The target is a type II CAAX prenyl endopeptidase of the Rce1 family, from Lysinibacillus.

Target sequence: MELPPSEFFGVTLYGNWKMLTIFIPLHLFAMLSEEIMWRGFFLPIQQEIFGNWAWVVNGLLWAWVIHACLKWHFINMLPSMLIAPWIAQFTNSTWASFATHAIGNSLLWILLLAGVIKKAKPKNINII

Starting minibinder: DDDDDDEDELKRERLQLQFVLALLKSGLYTFQFMMSRRAIRKAKKEGDEDKVEEPAFKFLFGEVAGEVLMLVLAYILDSLLKSLEDDDDDDDD

Predicted structure:
């Protein structure tokens, strides 16, 4: 793996503070909306039906919906996609699940920042 | 006992709604992703790197809009399901 990354979703990163400053707030808002729907709305009903297994059902369905078109990336993301619903069920807190989700995605933000700050070698790197 | 049966049926209907909404979201996300990839490839073929940002930002804004739309839709349809259960409970047929 070559660092720093040179592109994010086809957009060149070096010097592109606009991409970084627009993406992170939108990503946080999208994560909040996802957590309200998946952990605030979906998970309670799934718990009444599936009991202790609800976090697995919630997480697998969520991972399929969000990552199905990304092929093997879908499989690689499964452990991280299961942590948020497990935290939500264990703590009875959507805020705890949202914090877990945001911390997990902060690794992506750090990688994007690295690409913005430092010019990468002339080899493409896919971050998705 | 009859109230318990109605509650179990509502739970199943709400779960079914969740699966339908998840499938709809999957289709929407896939469509948005593929359209954005096509637009980005077209911009790169035209050799204008500044023009690649427009479809990338359009995808990001569309993703946020899609999340909000799906949340609103989930709330409305779930509320309608609960409202229909309350109406059925009022019938003495």
């Amino acid at each position: 793996m070559e660092l720093p990354p040179s592109e994010f979703f086809g957009v060149t990163l070096y010097g592109n503070w606009k991409m970084l400053t627009i993406f992170i707030p939108l990503h946080l808002f999208a994560m909040l909306s996802e957590e309200i729907m998946w952990r605030g709305f979906f998970l309670p009903i799934q718990q009444e039906i599936f009991g202790n297994w609800a976090w697995v059902v919630n997480g697998l369905l969520w991972a399929w919906v969000i990552h199905a078109c990304l092929k093997w990336h879908f499989i690689n993301m499964l452990p991280s996609m299961l942590i948020a619903p497990w935290i939500a069920q264990f703590t009875n807190s959507t805020w705890a699940s949202f914090a877990t989700h945001a911390i997990g995605n902060s690794l992506l933000w750090i990688l994007l920042l690295a690409g913005v700050i430092k010019k990468a070698k002339p080899k493409n790197i896919n971050i998705i | 006992d009859d109230d318990d049966d109605d509650e179990d049926e509502l739970k199943r209907e709400r779960l079914q709604l969740q699966f339908v909404l998840a499938l709809l979201k999957s289709g929407l996300y896939t469509f948005q992703f593929m359209m954005s990839r096509r637009a980005i490839r077209k911009a790169k073929k035209e050799g204008d790197e500044d023009k690649v940002e427009e479809p990338a930002f359009k995808f990001l804004f569309g993703e946020v809009a899609g999340e909000v739309l799906m949340l609103v839709l989930a709330y409305i349809l779930d509320s309608l399901l609960k409202s229909l259960e309350d109406d059925d409970d009022d019938d003495d047929d």

All structures and outcomes described here were computed, and none was measured in an experiment.

The first mutant changed the binder's leucine 15 to aspartate and glutamate 67 to serine, and the modelled interface deteriorated sharply, leaving no reliable pose. Leu15, in the first helix, had rested against target Ile49 and Phe50, a greasy patch that would suit a carboxylate poorly. Glu67, in the second helix, had sat near the like-charged target Glu34. Any relief from removing that charge was probably outweighed, and the starting design remained the incumbent.

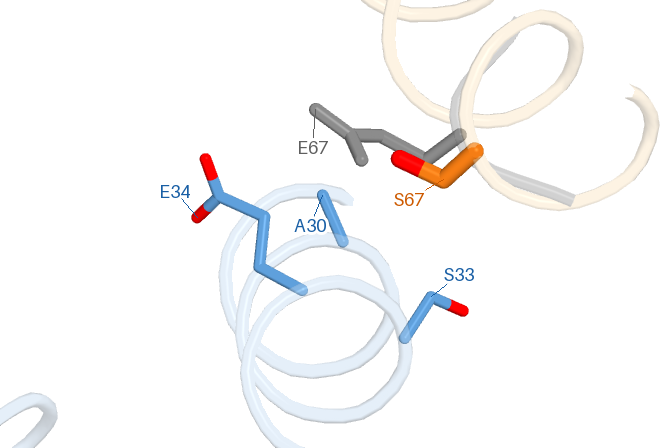
Glutamate 67 to serine, laid onto the earlier pose near target Ala30, Ser33 and Glu34, with the old side chain gray, the new one orange and target residues blue. Here and below, any dashes link polar atoms that lie close in one sampled model; only those that persist from model to model count as bonds in the text.

With glutamate 49 to isoleucine and glutamate 67 to aspartate, the next mutant came out behind in the prediction. Binder Glu49 had only grazed target Thr12, and isoleucine found no lasting partner. The shorter Asp67 no longer reached target Glu34 and just brushed Ala30 and Ser33, while binder Phe57 lost touch with target Lys18. Lost packing may have mattered more than the eased repulsion.

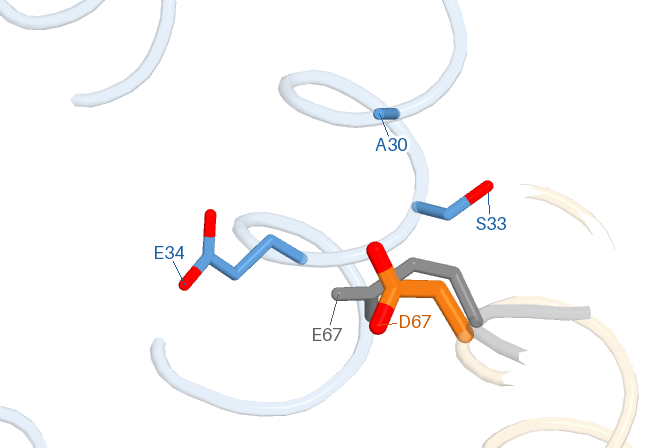
Glutamate 67 to aspartate, beside target Ala30, Ser33 and Glu34.

Changing tyrosine 29 to glutamate and glutamate 53 to proline greatly reduced predicted binding, and the binder could not be placed with confidence. Its Tyr29 had covered target Ile66 and Cys69. Its Glu53 had touched target Val11, hydrogen bonded to Asn16 and formed a salt bridge with Lys18. A charge on a nonpolar patch and a proline in a helix were both plausible culprits.

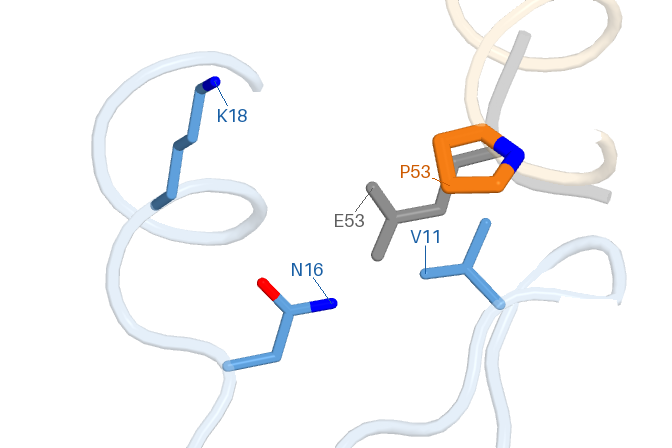
Glutamate 53 to proline, with target Val11, Asn16 and Lys18.

Phenylalanine 57 to leucine, paired with phenylalanine 61 to glycine, made the modelled interface deteriorate. Binder Phe57 had spanned target Lys18, Met19 and Ile22, whereas leucine reached only Ile22. Gly61 gave up the ring's contact with target Leu26, and glycine also tends to loosen helices. Farther along, target Phe41 traded binder Leu71 and Tyr75 for Ala74 and Asp78, suggesting that the second helix had shifted.

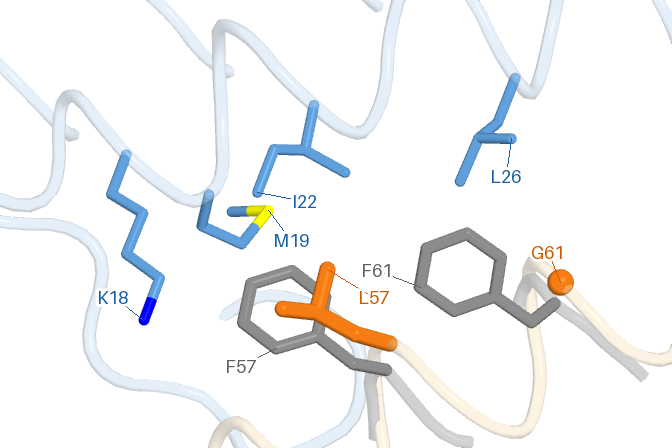
Phenylalanine 57 to leucine and phenylalanine 61 to glycine, with target Lys18, Met19, Ile22 and Leu26.

When glutamate 53 to glutamine accompanied phenylalanine 57 to leucine, predicted binding was essentially unchanged and the incumbent stayed. Binder Gln53 kept the contact with target Val11 and the hydrogen bond to Asn16, losing the salt bridge to Lys18. Leu57 lay against target Met19 and Ile22. The salt bridge therefore looked dispensable, and Gly61 became the likelier cause of the previous setback.

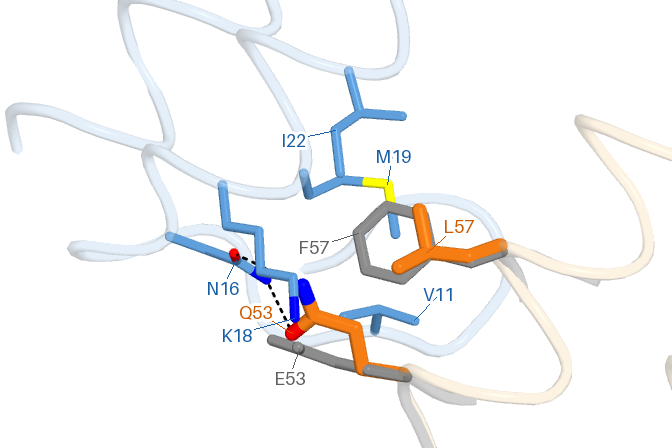
Glutamate 53 to glutamine and phenylalanine 57 to leucine, with target Val11, Asn16, Lys18, Met19 and Ile22.

Glutamate 49 to alanine with tyrosine 75 to tryptophan came out level in the prediction. Binder Ala49 shed a marginal contact with target Thr12. Tyr75, late in the second helix, had leaned on target Phe41, which the larger tryptophan only skimmed. Neither position seemed to carry much of the interface.

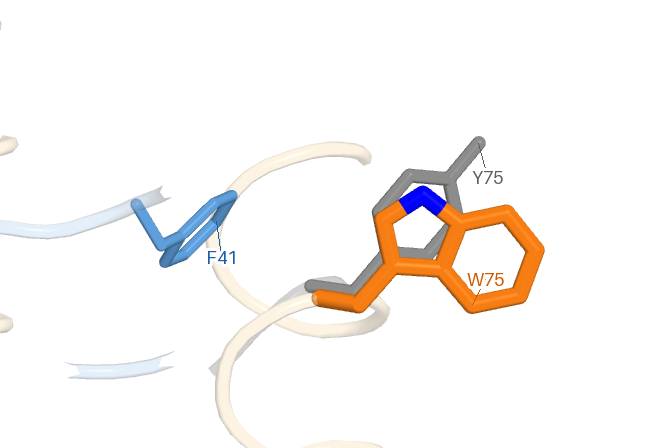
Tyrosine 75 to tryptophan, next to target Phe41.

Combining phenylalanine 57 to leucine with valine 64 to alanine improved the modelled interface, and this mutant became the incumbent. Binder Leu57 again met target Met19 and Ile22. Val64 had touched target Leu26 and Phe29, while alanine kept only Leu26. Binder Ala74 replaced Leu71 against target Phe41, and Glu53 slipped off target Val11. The contacts did not explain the gain, though smaller side chains may have let the helix settle better. Alanine also favors helices more than valine does, but it was never tested alone.

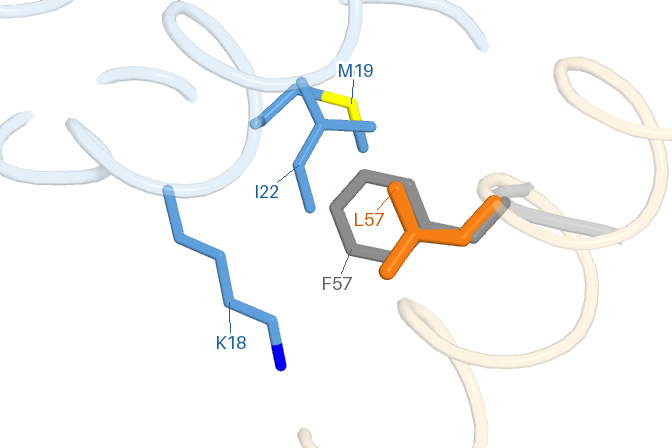
Phenylalanine 57 to leucine, with target Lys18, Met19 and Ile22.

On that background, serine 26 to arginine and leucine 71 to valine left predicted binding about the same. Binder Ser26 had touched target Trp64, and arginine added a hydrogen bond to its backbone along with packing against Val65 and Ala68. Val71 kept target Met37 but exchanged Ile36 for Ser33, and binder Ala74 left target Phe41. Gains and losses may have cancelled, and neither change was kept.

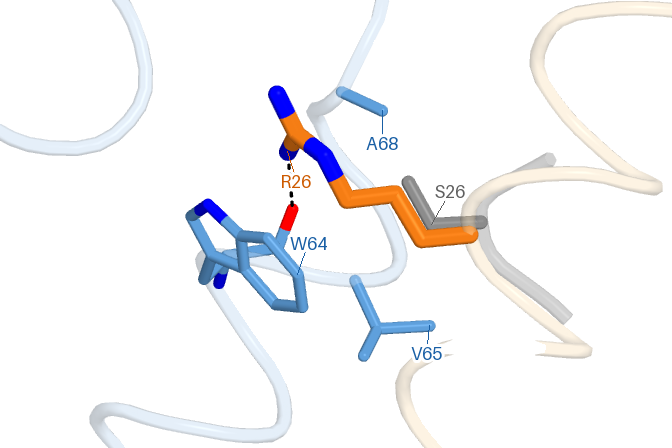
Serine 26 to arginine, with target Trp64, Val65 and Ala68.

The mutant carrying phenylalanine 19 to tyrosine and methionine 70 to glutamine came out far behind in the prediction, with no dependable binding mode. Binder Phe19 had packed against target Leu61, and Met70 against target Met37. Both changes roughly preserved size while adding polar groups, which are costly to bury without hydrogen bonding partners. Either could have been responsible.

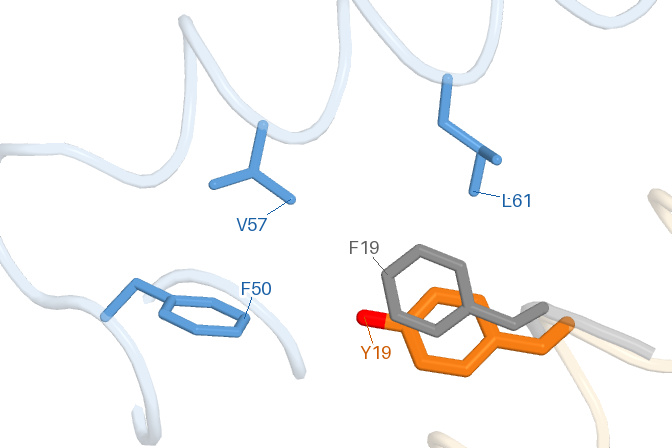
Phenylalanine 19 to tyrosine, among target Phe50, Val57 and Leu61.

After alanine 22 to glutamate and phenylalanine 59 to tyrosine, the modelled interface deteriorated badly and no convincing pose emerged. Binder Ala22 had fitted against target Leu61, in hydrophobic surroundings ill suited to a longer, charged side chain. Binder Phe59 had contacted Phe9 in a target loop. The glutamate was chemically the harsher change, although the tyrosine's hydroxyl could not be cleared of blame.

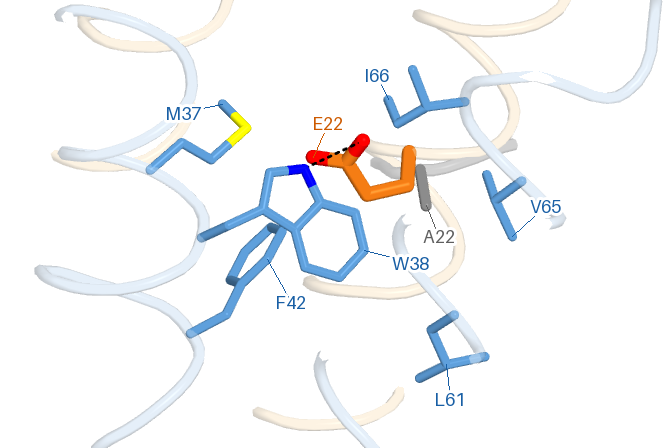
Alanine 22 to glutamate, with target Met37, Trp38, Phe42, Leu61, Val65 and Ile66.

Alanine 56 to isoleucine plus glutamate 67 to proline reduced predicted binding severely, leaving the binder's placement uncertain. Its Ala56 had lain just within reach of target Phe9, Val11 and Met19, where a branched side chain might not fit. Glu67 had packed against target Ala30 and Glu34. Proline removed the like charge but probably distorted the middle of the second helix.

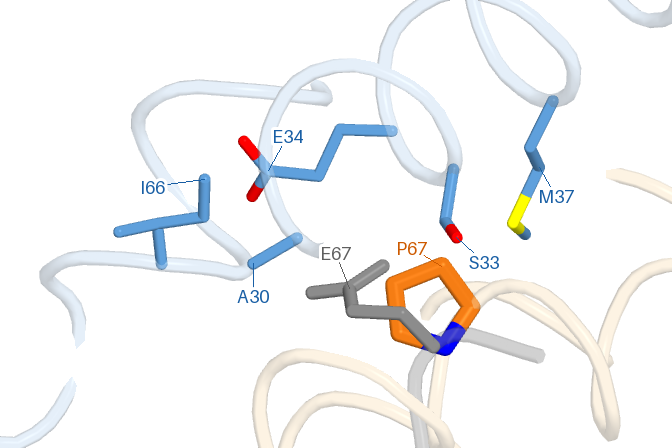
Glutamate 67 to proline, with target Ala30, Ser33, Glu34, Met37 and Ile66.

With valine 52 to phenylalanine and leucine 60 to isoleucine, the design fell far behind in the prediction. Binder Val52 had nestled against target Gly10 and Val11, but phenylalanine made only glancing contact, and binder Lys44 also lost Gly10. Ile60 retained target Phe23 and added Leu26. The bulky ring may have pushed the target loop away, though the two changes were not separated.

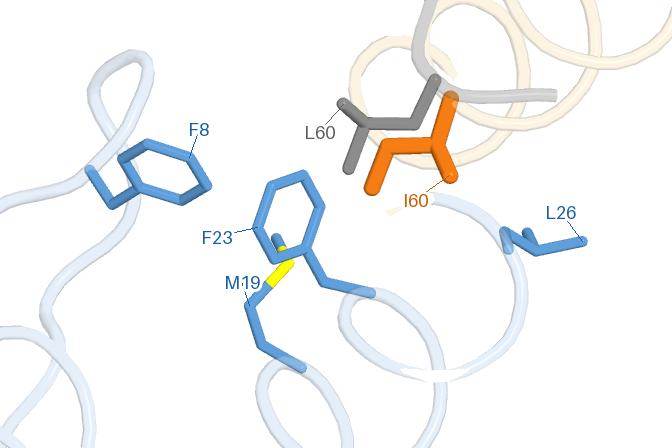
Leucine 60 to isoleucine, with target Phe8, Met19, Phe23 and Leu26.

Glutamine 18 to valine and leucine 60 to histidine together improved predicted binding, giving a new incumbent. Binder Gln18 had hydrogen bonded to target Gln46 and the backbone of Phe42. Valine gave up those bonds but kept the packing against Phe42 and Ile45, and binder Leu15 gained target Gln46. Where Leu60 had touched only target Phe23, histidine also reached Phe8 and Phe9. A flat ring among aromatics and a nonpolar residue on a largely nonpolar patch both made sense, so the credit belonged to the pair.

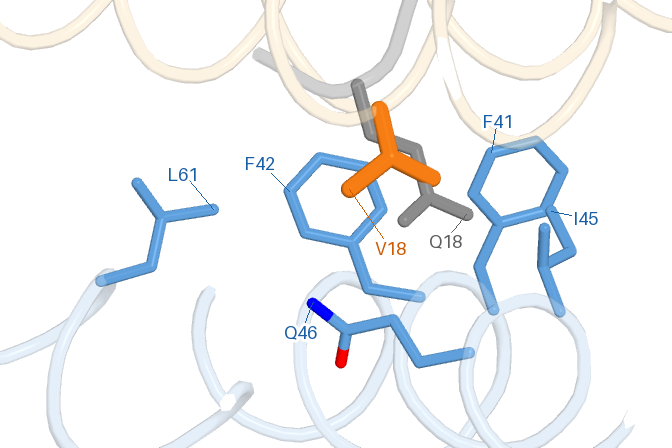
Glutamine 18 to valine, with target Phe41, Phe42, Ile45, Gln46 and Leu61.

The modelled interface deteriorated when leucine 21 to phenylalanine was combined with serine 36 to tyrosine. Binder Leu21 had packed against target Phe42, which the new ring scarcely reached. Tyr36 kept the contact with target Phe9 and added a hydrogen bond to its backbone, but binder Phe33 and Ile40 lost that residue, and Lys44 lost its salt bridge to target Glu7. The new bond apparently came at the expense of the wider grip on this loop.

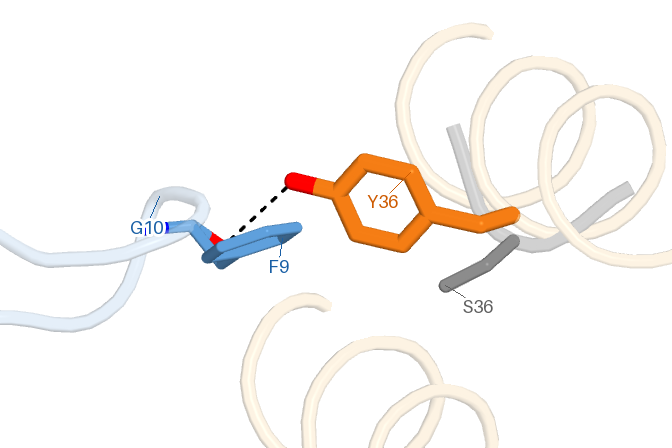
Serine 36 to tyrosine, beside target Phe9 and Gly10.

Phenylalanine 33 to tyrosine with glutamate 63 to phenylalanine made no real difference to predicted binding, and neither was adopted. Binder Tyr33 touched target Phe9 and Cys69 just as phenylalanine had, so the hydroxyl seemed tolerated. Glu63 had lacked a regular partner, and its replacement reached target Ala30 without evident benefit.

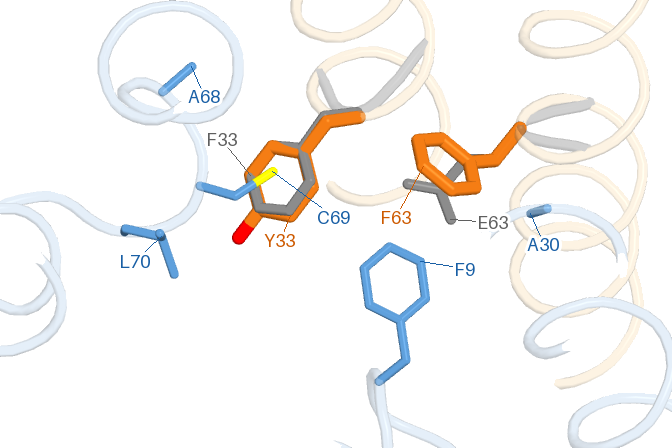
Phenylalanine 33 to tyrosine and glutamate 63 to phenylalanine, with target Phe9, Ala30, Ala68, Cys69 and Leu70.

Arginine 12 to leucine and glutamate 53 to glutamine tied with the incumbent in the prediction, and were also left behind. Binder Arg12 had made no persistent contact, and leucine merely brushed target Ile49. Glu53 by then only hovered near the target, while glutamine hydrogen bonded to target Asn16. Once again, position 53 did not appear to need its negative charge.

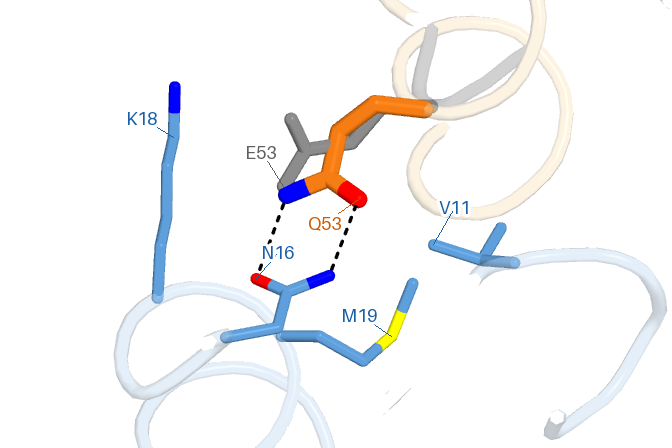
Glutamate 53 to glutamine, with target Val11, Asn16, Lys18 and Met19.

Predicted binding was heavily reduced by leucine 23 to isoleucine together with phenylalanine 59 to lysine, and no trustworthy pose remained. Binder Leu23 had rested on target Trp64, and Phe59 on target Phe9. Replacing an aromatic contact with a flexible, charged chain was the more obvious suspect, though isoleucine's branching close to the backbone could also have disturbed the fit.

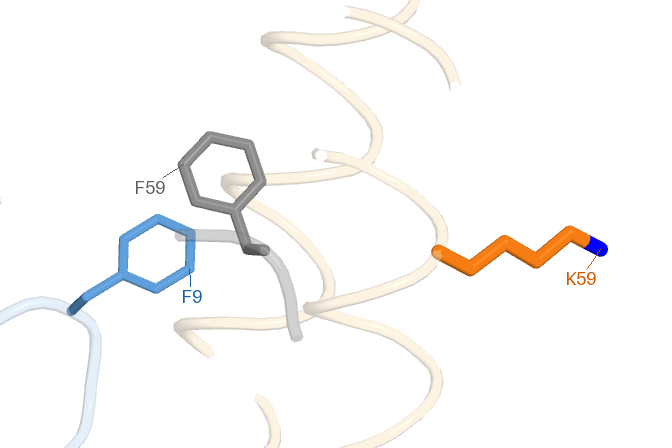
Phenylalanine 59 to lysine, laid onto the earlier pose beside target Phe9.

Lysine 11 to tyrosine with glutamate 53 to lysine came out far behind in the prediction, without a well-defined complex. Binder Lys11 had formed a salt bridge with target Glu48, which tyrosine could not reproduce. Lys53 would have brought a positive charge near target Lys18. Since neutral glutamine had been tolerated there, repulsion or the lost Lys11 bridge offered a likelier explanation than simply losing the glutamate.

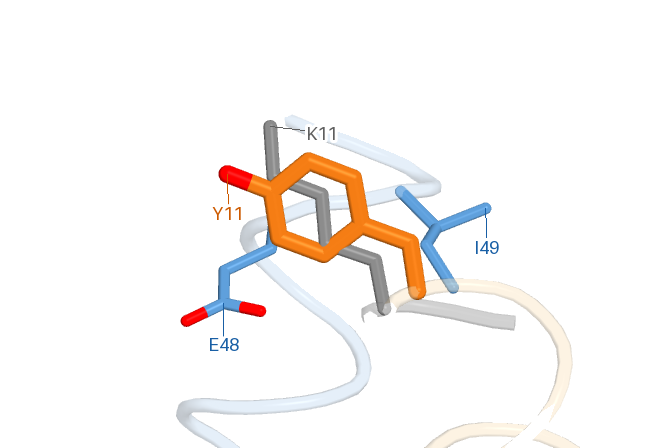
Lysine 11 to tyrosine, with target Glu48 and Ile49.

The best design overall carried glutamine 18 to valine, phenylalanine 57 to leucine, leucine 60 to histidine and valine 64 to alanine. It came out far ahead of the start in the prediction, with a confidently modelled interface.

Final sequence: DDDDDDEDELKRERLQLVFVLALLKSGLYTFQFMMSRRAIRKAKKEGDEDKVEEPALKFHFGEAAGEVLMLVLAYILDSLLKSLEDDDDDDDD

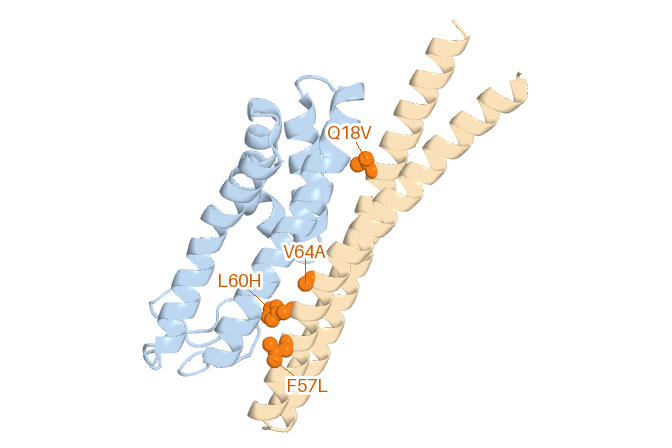
The whole final complex, with the target pale blue, the binder pale orange and side chains that differ from the start as orange spheres.

The predictions favored a mostly hydrophobic face across both binder helices, although paired changes left individual requirements uncertain. On the first helix, that meant nonpolar Leu15, Val18 and Leu21 against target Phe42, Ile45, Ile49 and Phe50, Phe19 and a small Ala22 against target Leu61, and Leu23 and Tyr29 against target Trp64, Ile66 and Cys69. The target loop around Phe9 was best served by rings at binder positions 33, 59 and 60, compact residues at 36, 52 and 56, and nonpolar Ile40.

Along the second helix, the predictions favored Leu57 paired with a small Ala64, a substantial hydrophobic side chain at 61 facing target Ile22 and Leu26, and Met70 against target Met37. Binder Lys11 and Lys44 supplied salt bridges to target Glu48 and Glu7 at the edges, while position 53 accepted glutamate or glutamine. No mutant replacing binder Glu67 came out ahead, despite its like-charged neighbor. The things to avoid were charged or polar groups on the greasy patches, proline or glycine within the helices, and extra bulk at the compact positions beside the target loop.